A tyrosine, set among aliphatic side chains on a strand flanked by acidic residues, marks the site this nanobody is modelled against. The target is an archaeal PRC-barrel domain-containing protein. Every structure and every effect on binding described here comes from computation, not from experiment.

Target sequence: MTGVTKGERVDAKGIVGKTIVGKSGKKIGTVEDLIYEVRTGELVYLAIKNATAYANTFQFEKSDEGFEEIPYSAVISIGDFVVVAEEDII

Starting nanobody: EVQLVESGGGLVQPGGSLRLSCAASGFNFSDYDFSWVRQAPGKGLEWVADISKDGSTIYYVDSVKGRFTISRDNAKKSLYLQMNSLRAEDTAVYYCARDRDRKTSLFRLRHRGQGTLVTVSS

The predicted pose of the binder on its target:
């Protein structure tokens, strides 16, 4: 399975390390880690590494440790790349 | 590098007891809240218990109340789960998870250990 549908659990090993691109086709960064809600077990954010210059134009959420994060709700599809809606990253 | 290593799992009969441990390194243990979560075969992650950084606030999922006790020893940088009166439905891989931020209920996948298997079977 190369994509994620609403209501399915996400295979964590299949996402870490993938390149993140916007709908624009521009590279945003690489998935560093997954952030889960403890009580529900649901994936809620992707943590980013290797943020591009394009990515620096966004106002990312940041953890206390300074990692930039994309809400999982911004993810459109997951295949060879993680595709996100740039308008939903805030 | 944040490292969490769970231990203490094993095979036990219904009604038995196990004590799980989680050894932490690579960060200031006393600054963070911790949780135990578990995953039964073919199921999603289920939250089991939380403990605050100073040990003063503790919560359990209803199914384990009165049977499980979460505790921490900040001097030993260790988290514990005492499991009594074990039932077949407690069979799962148990993970300790560090809070992503110092006051939220979120955890990073990399701040969860490898897990320790608990099997409750007669």
């Amino acid at each position: 399975m190369t994509g994620v549908t609403k209501g399915e659990r996400v295979d964590a090993k299949g996402i870490v390390g993938k390149t993140i691109v916007g709908k624009s086709g521009k590279k945003i960064g690489t998935v560093e880690d997954l952030i889960y809600e403890v009580r529900t077990g649901e994936l809620v954010y992707l943590a980013i590494k290797n943020a591009t210059a394009y990515a620096n134009t966004f106002q990312f959420e940041k953890s206390d440790e300074g990692f930039e994060e994309i809400p999982y709700s911004a993810v459109i599809s997951i295949g060879d790349f993680v595709v996100v809606a740039e308008e939903d990253i805030i | 590098e944040v490292q969490l290593v769970e231990s203490g799992g094993g095979l036990v009969q219904p009604g038995g007891s196990l004590r799980l441990s989680c050894a932490a390194s690579g960060f200031n243990f006393s600054d963070y809240d911790f949780s135990w979560v578990r995953q039964a075969p073919g199921k999603g992650l289920e939250w089991v218990a939380d403990i605050s950084k100073d040990g003063s606030t503790i919560y359990y999922v209803d199914s384990v109340k009165g049977r499980f006790t979460i505790s921490r020893d900040n001097a030993k940088k260790s988290l514990y789960l005492q499991m009594n009166s074990l039932r077949a439905e407690d069979t799962a891989v148990y993970y300790c998870a560090r809070d992503r931020d110092r006051k939220t209920s979120l955890f990073r996948l990399r701040h969860r250990g490898q897990g320790t298997l608990v099997t409750v079977s007669s």

Numbering is sequential along each chain, not by an antibody scheme. That tyrosine is target Y36, and the binder's CDR3 runs alongside it, making backbone hydrogen bonds to target L34, Y36 and V38. Nearby, binder W47 rests against target V38 and R39, and binder D50 forms a salt bridge with R39. All mutations are in the binder, and each mutant is built on and compared with the reference, the best design so far.

## Mutant 1: F107L

F107 in CDR3 pairs its backbone with target Y36 and lays its ring against Y36 and V38. With leucine here, predicted affinity decreases. The mutant cannot be placed reliably, so I can only infer that the smaller side chain covers this patch less well.

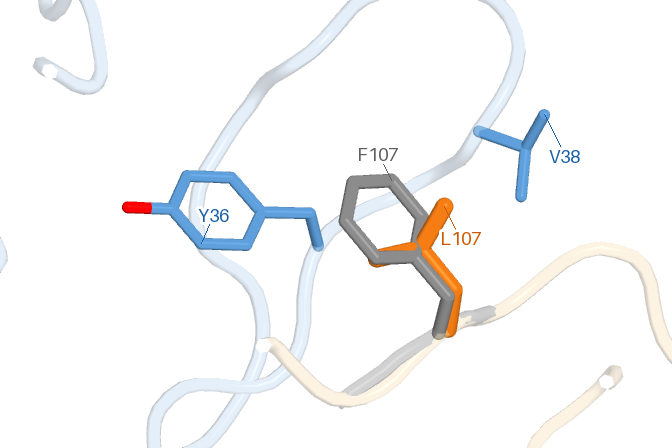
F107L beside target Y36 and V38, with the old side chain gray, the new one orange and target residues blue. Dashes in these pictures mark polar contacts in a single prediction; some don't hold up in repeat predictions, and the text doesn't count them.

## Mutant 2: R102Q/S105A/L109G

In CDR3, R102 grazes target D64, S105 hydrogen-bonds to target E37 and V38, and L109 nestles against target A12, L34 and Y36. The combination is predicted to bind worse and gives no dependable pose. Losing the leucine's hydrophobic bulk is a plausible cause, but the mutations cannot be separated.

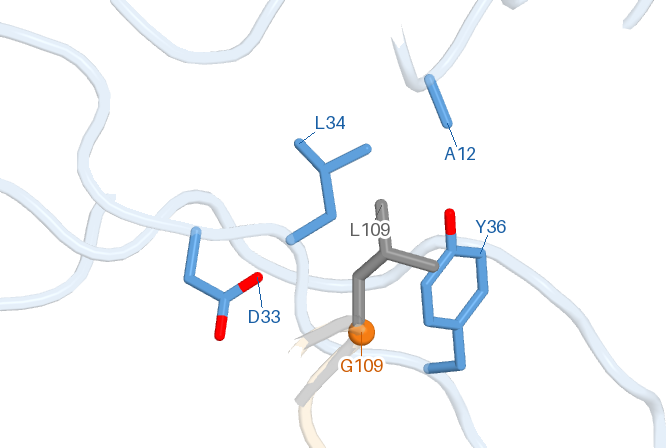
L109G with target A12, D33, L34 and Y36.

## Mutant 3: L106D

L106, also in CDR3, lies across target I35, E37 and Y45. Aspartate lowers predicted affinity. The new geometry is uncertain, but a carboxylate would probably be unwelcome on a hydrophobic surface beside a glutamate.

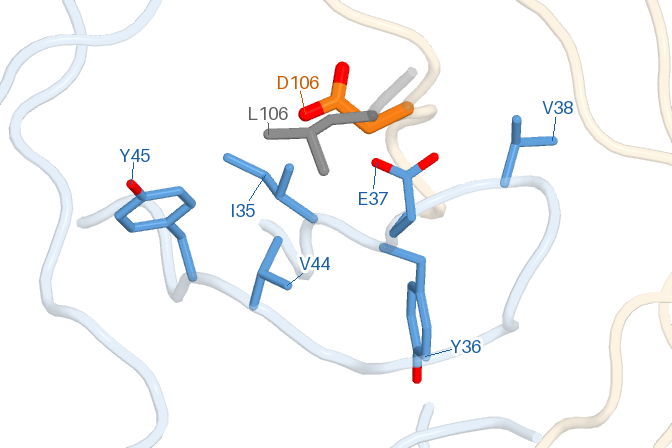
L106D among target I35, Y36, E37, V38, V44 and Y45.

## Mutant 4: S35Y

Binder S35, in CDR1, only just reaches target V38. The tyrosine mutant is predicted to bind worse. No clear complex emerges, and there may simply be too little room for a ring.

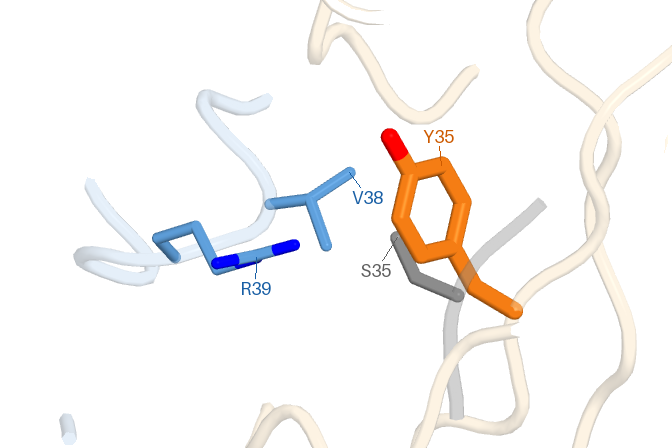
S35Y near target V38 and R39.

## Mutant 5: L106I

This mutation keeps the size of the side chain touching target I35, E37 and Y45 but moves its branch point toward the backbone. Predicted affinity decreases, and the placement becomes unreliable. I take this to mean that shape matters here as well as hydrophobicity.

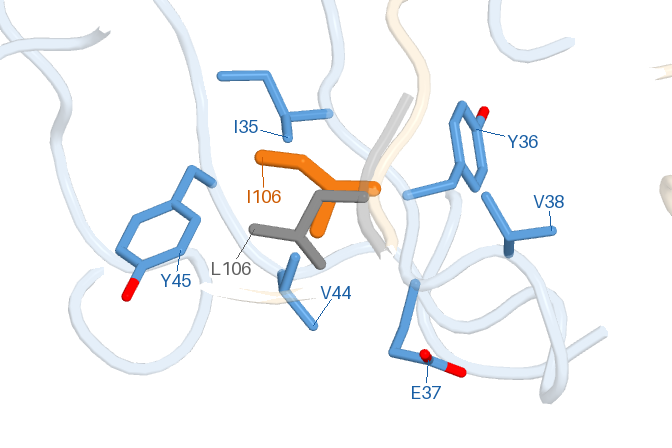
L106I with target I35 through V38, V44 and Y45.

## Mutant 6: F107L/R108Y/L109F

F107 and L109 both lean on target Y36, while R108, between them, forms salt bridges with target E32, D33 and E65. Changed together, they give a mutant predicted to bind worse, with no trustworthy contacts to inspect. F107L is already unfavorable alone, so any added cost of removing the charge or enlarging the leucine remains unknown.

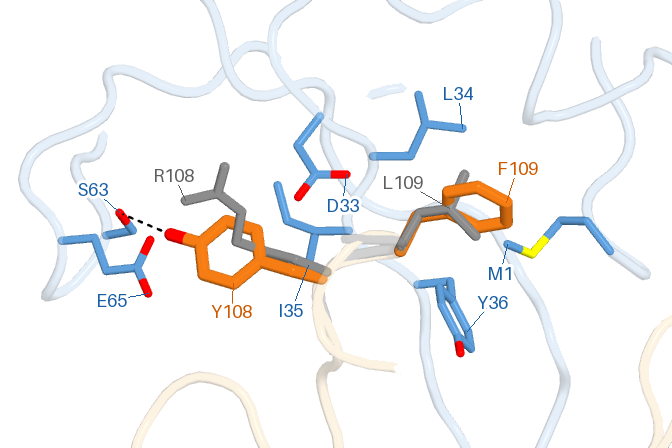
R108Y and L109F with target M1, D33 through Y36, S63 and E65.

## Mutant 7: Y59P/D101G/R110Y

Y59 in CDR2 brushes target R39. In CDR3, D101 hydrogen-bonds to the backbone of target D64, and R110 pairs with target E32 and contacts D33. Predicted affinity decreases, and the model settles on no convincing arrangement. Altered backbone preferences or the lost charge pair could each contribute.

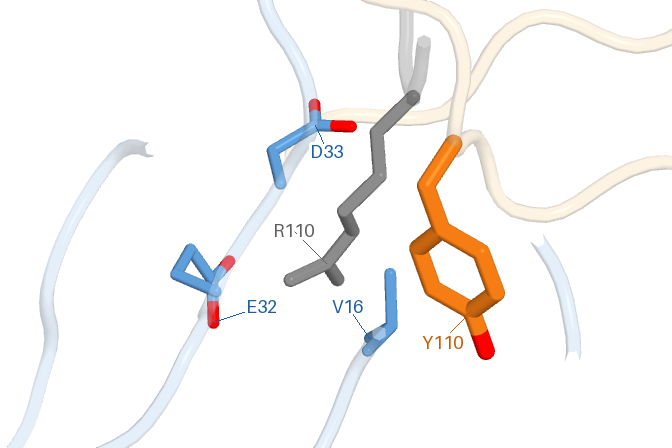
R110Y near target V16, E32 and D33.

## Mutant 8: D101R

D101 bonds to the backbone of target D64 while sitting close to its like charge. With the charge reversed, the binder is predicted to bind worse. There is no reliable pose to explain why, though the aspartate's fit may matter more than the apparent repulsion.

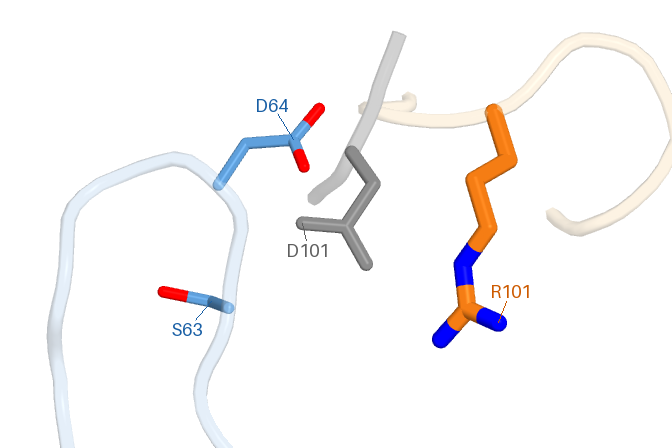
D101R laid onto the reference pose, beside target S63 and D64.

## Mutant 9: S105T

S105 offers its hydroxyl to target E37 and pairs its backbone with target V38; threonine retains a hydroxyl and adds a methyl group. The result is a decrease in predicted affinity. The complex is poorly defined, but branching may crowd this close approach of the backbones.

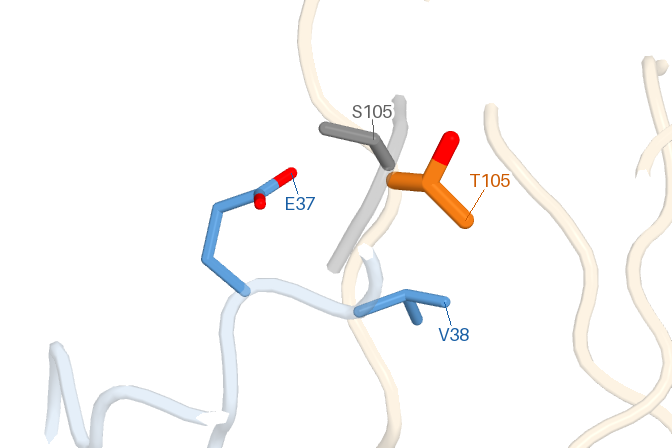
S105T beside target E37 and V38.

## Mutant 10: S105G

Glycine removes the same serine's side chain, including the hydroxyl that reaches target E37. Predicted affinity increases, and this mutant becomes the reference. The bond to E37 is gone, while the backbone bond to target V38 persists. Taken with threonine, this suggests that room or backbone freedom is worth more here than a hydroxyl.

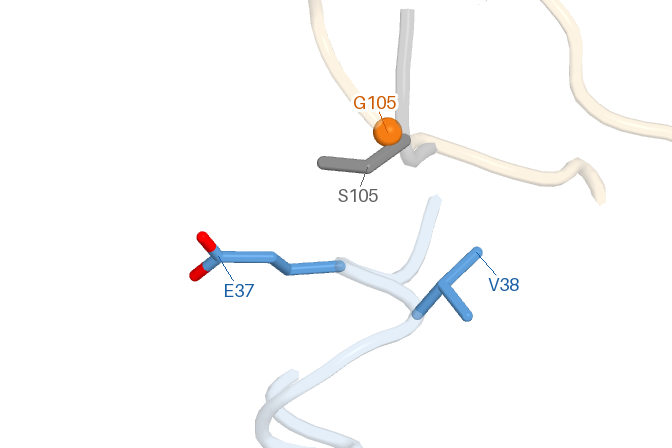
S105G beside target E37 and V38.

## Mutant 11: R110Y

R110 makes a salt bridge with target E32 and lies against target D33. With tyrosine as the only change, the design is predicted to bind far worse. The ring contacts target V16 and D33, the backbone bond to D33 survives, and binder Y32 gains a hydrogen bond to target E65. These contacts apparently cannot compensate for the missing salt bridge.

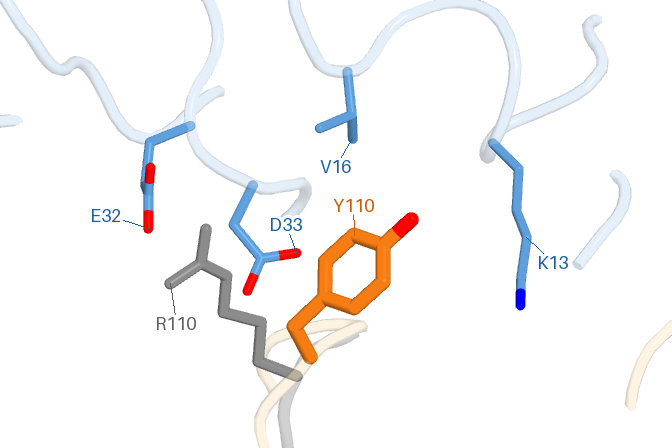
R110Y with target K13, V16, E32 and D33.

## Mutant 12: R110K

Here the arginine facing target E32 and D33 becomes lysine. This mutant is predicted to bind better, so R110K joins S105G in the reference. Lysine preserves the salt bridge and the D33 contacts, and it also packs against E32 and hydrogen-bonds to its backbone. The more compact charged group probably fits this acidic corner more closely.

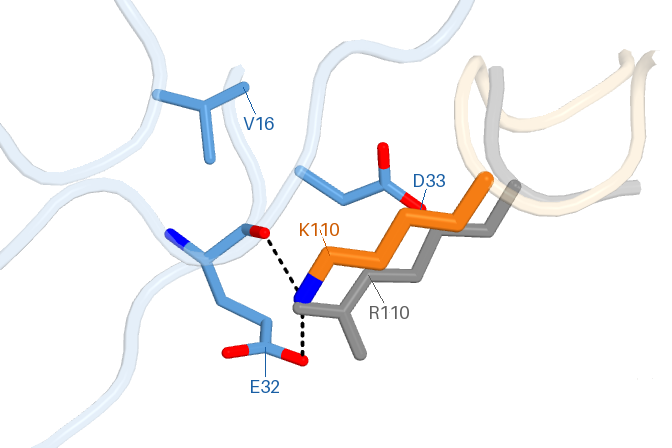
R110K with target V16, E32 and D33.

## Mutant 13: F107L

Leucine again replaces the ring lying on target Y36 and V38, now in the updated reference. Predicted affinity decreases sharply. The backbone bond to Y36 remains, but the side chain's packing disappears, and binder L109 loses its contacts with target Y36 and D33. The phenylalanine seems both to cover the patch and to help seat its neighbor.

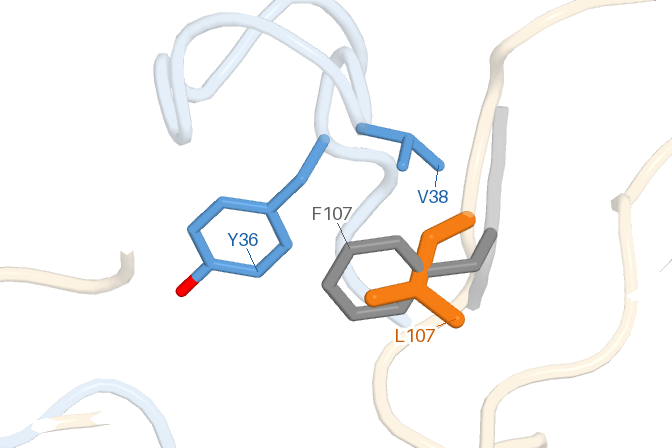
F107L against target Y36 and V38.

## Mutant 14: T104D

T104 in CDR3 has no persistent contact with the target. Predicted affinity is essentially unchanged by aspartate, and the reference stays as it is. D104 finds no partner either, which probably explains the tolerance. Binder L106 picks up contacts with target Y36 and V44, without evident benefit.

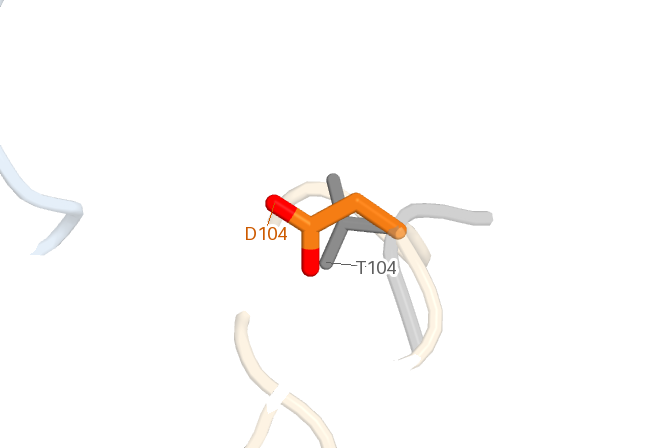
T104D, with no target residue near enough to be drawn.

## Mutant 15: Y32K/D99G/T104D

Neither binder Y32 in CDR1 nor T104 steadily touches the target, and D99 in CDR3 only skims target V38. Together these mutations increase predicted affinity, and all are carried into the reference.

None of the new residues makes a lasting contact. Instead, binder R102 gains a salt bridge to target D64 and a hydrogen bond to the backbone of target K62, and the backbone of binder D101 bonds to D64. Binder R108, meanwhile, stops packing against target F67. I suspect CDR3 settles differently. T104D alone is neutral, but the contributions within this combination are not isolated.

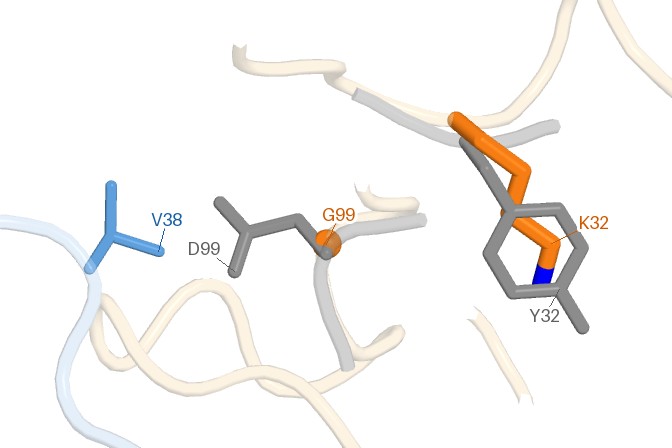
D99G and Y32K with target V38.

## Mutant 16: F107I

A branched aliphatic side chain takes the place of the ring on target Y36 and V38. The mutant is predicted to bind much worse. Isoleucine keeps the backbone bond and reaches V38, but no longer packs against Y36. As with leucine, the likely shortfall is a broad aromatic face for that tyrosine.

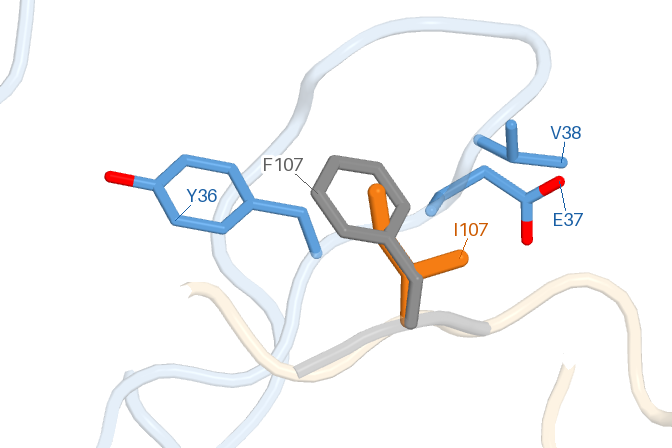
F107I with target Y36, E37 and V38.

## Mutant 17: K110F

K110 holds target E32 through both its charge and its backbone, and also contacts target D33. Phenylalanine brings a large decrease in predicted affinity. Its ring finds target A12, K13, V16 and L34, but the E32 interactions vanish, and binder R102 trades its salt bridge with target D64 for one with E69. Both aromatics tried here suggest that extra packing is a poor exchange for positive charge.

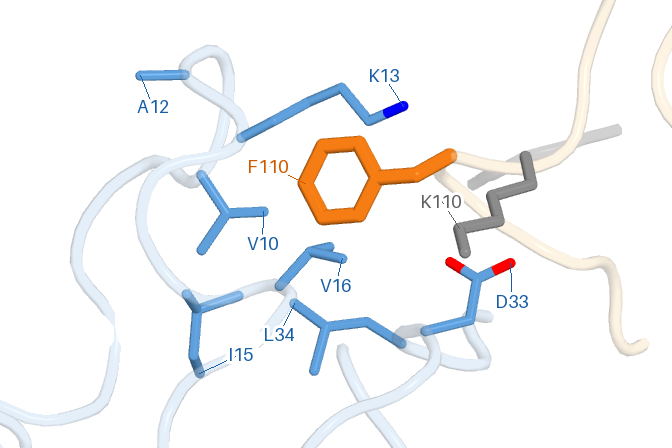
K110F among target V10, A12, K13, I15, V16, D33 and L34.

## Mutant 18: D101K/R102N/L109F

D101 and R102 engage target D64, with R102 also reaching target K62, while L109 sits against target A12, L34 and Y36. Predicted affinity decreases steeply, and no credible binding mode remains. Disrupted loop contacts or crowding by phenylalanine could be responsible, but neither is tested separately here.

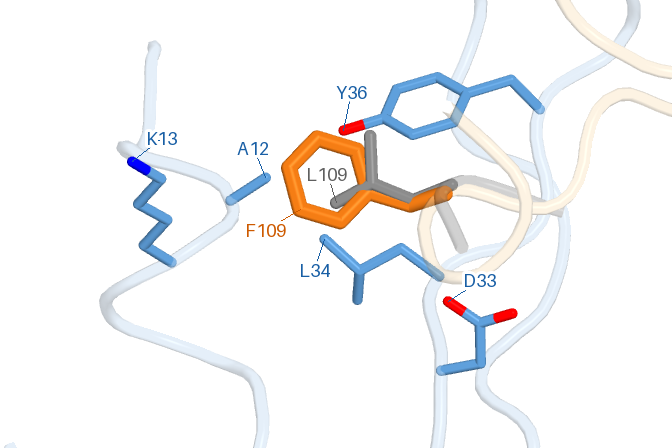
L109F with target A12, K13, D33, L34 and Y36.

## Mutant 19: R102Y

R102 pairs with target D64 and hydrogen-bonds to the backbone of target K62. With tyrosine, the design is predicted to bind worse. Y102 makes no stable contact, binder D101 loses its backbone bond to D64, and binder L106 withdraws from target Y36 and V44. The arginine probably tethers this part of CDR3 to the target's loop.

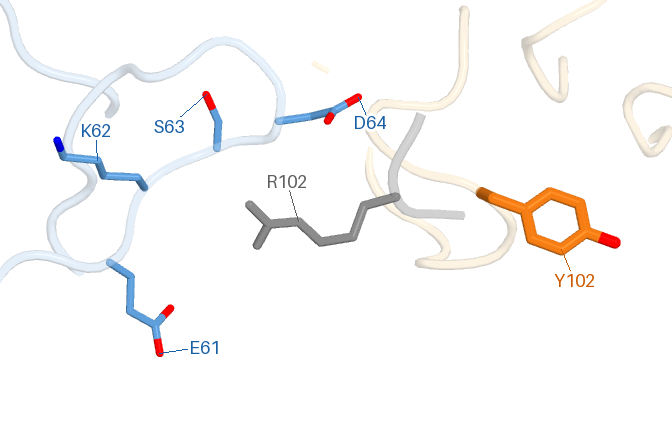
R102Y near target E61, K62, S63 and D64.

## What this target wants

The best design overall is mutant 15, which carries Y32K/D99G/T104D/S105G/R110K. It is predicted to bind far better than the start, and its interface is modelled with confidence.

Final nanobody: EVQLVESGGGLVQPGGSLRLSCAASGFNFSDKDFSWVRQAPGKGLEWVADISKDGSTIYYVDSVKGRFTISRDNAKKSLYLQMNSLRAEDTAVYYCARGRDRKDGLFRLKHRGQGTLVTVSS

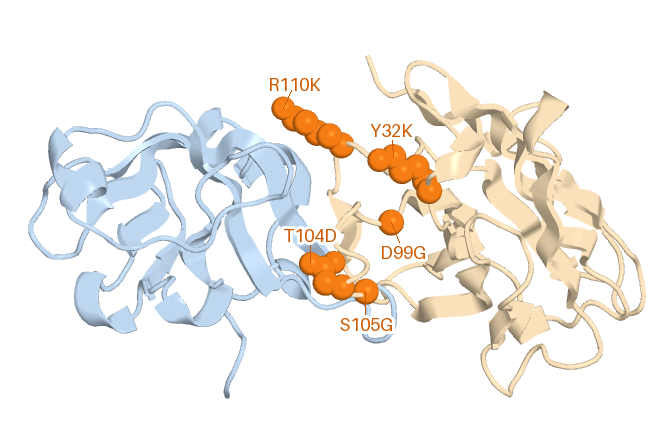
The final complex, with the target pale blue, the binder pale orange and side chains that differ from the start as orange spheres.

The predictions favor a CDR3 that pairs its backbone along target L34 to V38 and covers that stretch with well-fitted hydrophobic side chains. That means leucine at binder position 106, against target I35 and Y45, and phenylalanine at 107, against target Y36 and V38. Binder L109 completes this core, although it is only ever changed alongside other residues. Just before the core, glycine is the preferred residue among those tried at 105.

Around the core, the models favor positive charges facing the target's acids: lysine ahead of arginine at binder position 110 for E32, and arginine at 102 for D64. Binder R108 and R100 supply further salt bridges, and binder W47 and D50 hold target R39, though none of these is tested alone. Residues without steady contacts also deserve attention, since changing them may reposition CDR3.

On the binder, the predictions argue against aromatics at 110, tyrosine at 102, leucine or isoleucine at 107, aspartate or isoleucine at 106, threonine at 105, tyrosine at 35 and arginine at 101. Above all, they favor keeping a ring against target Y36 and a positive charge beside target E32.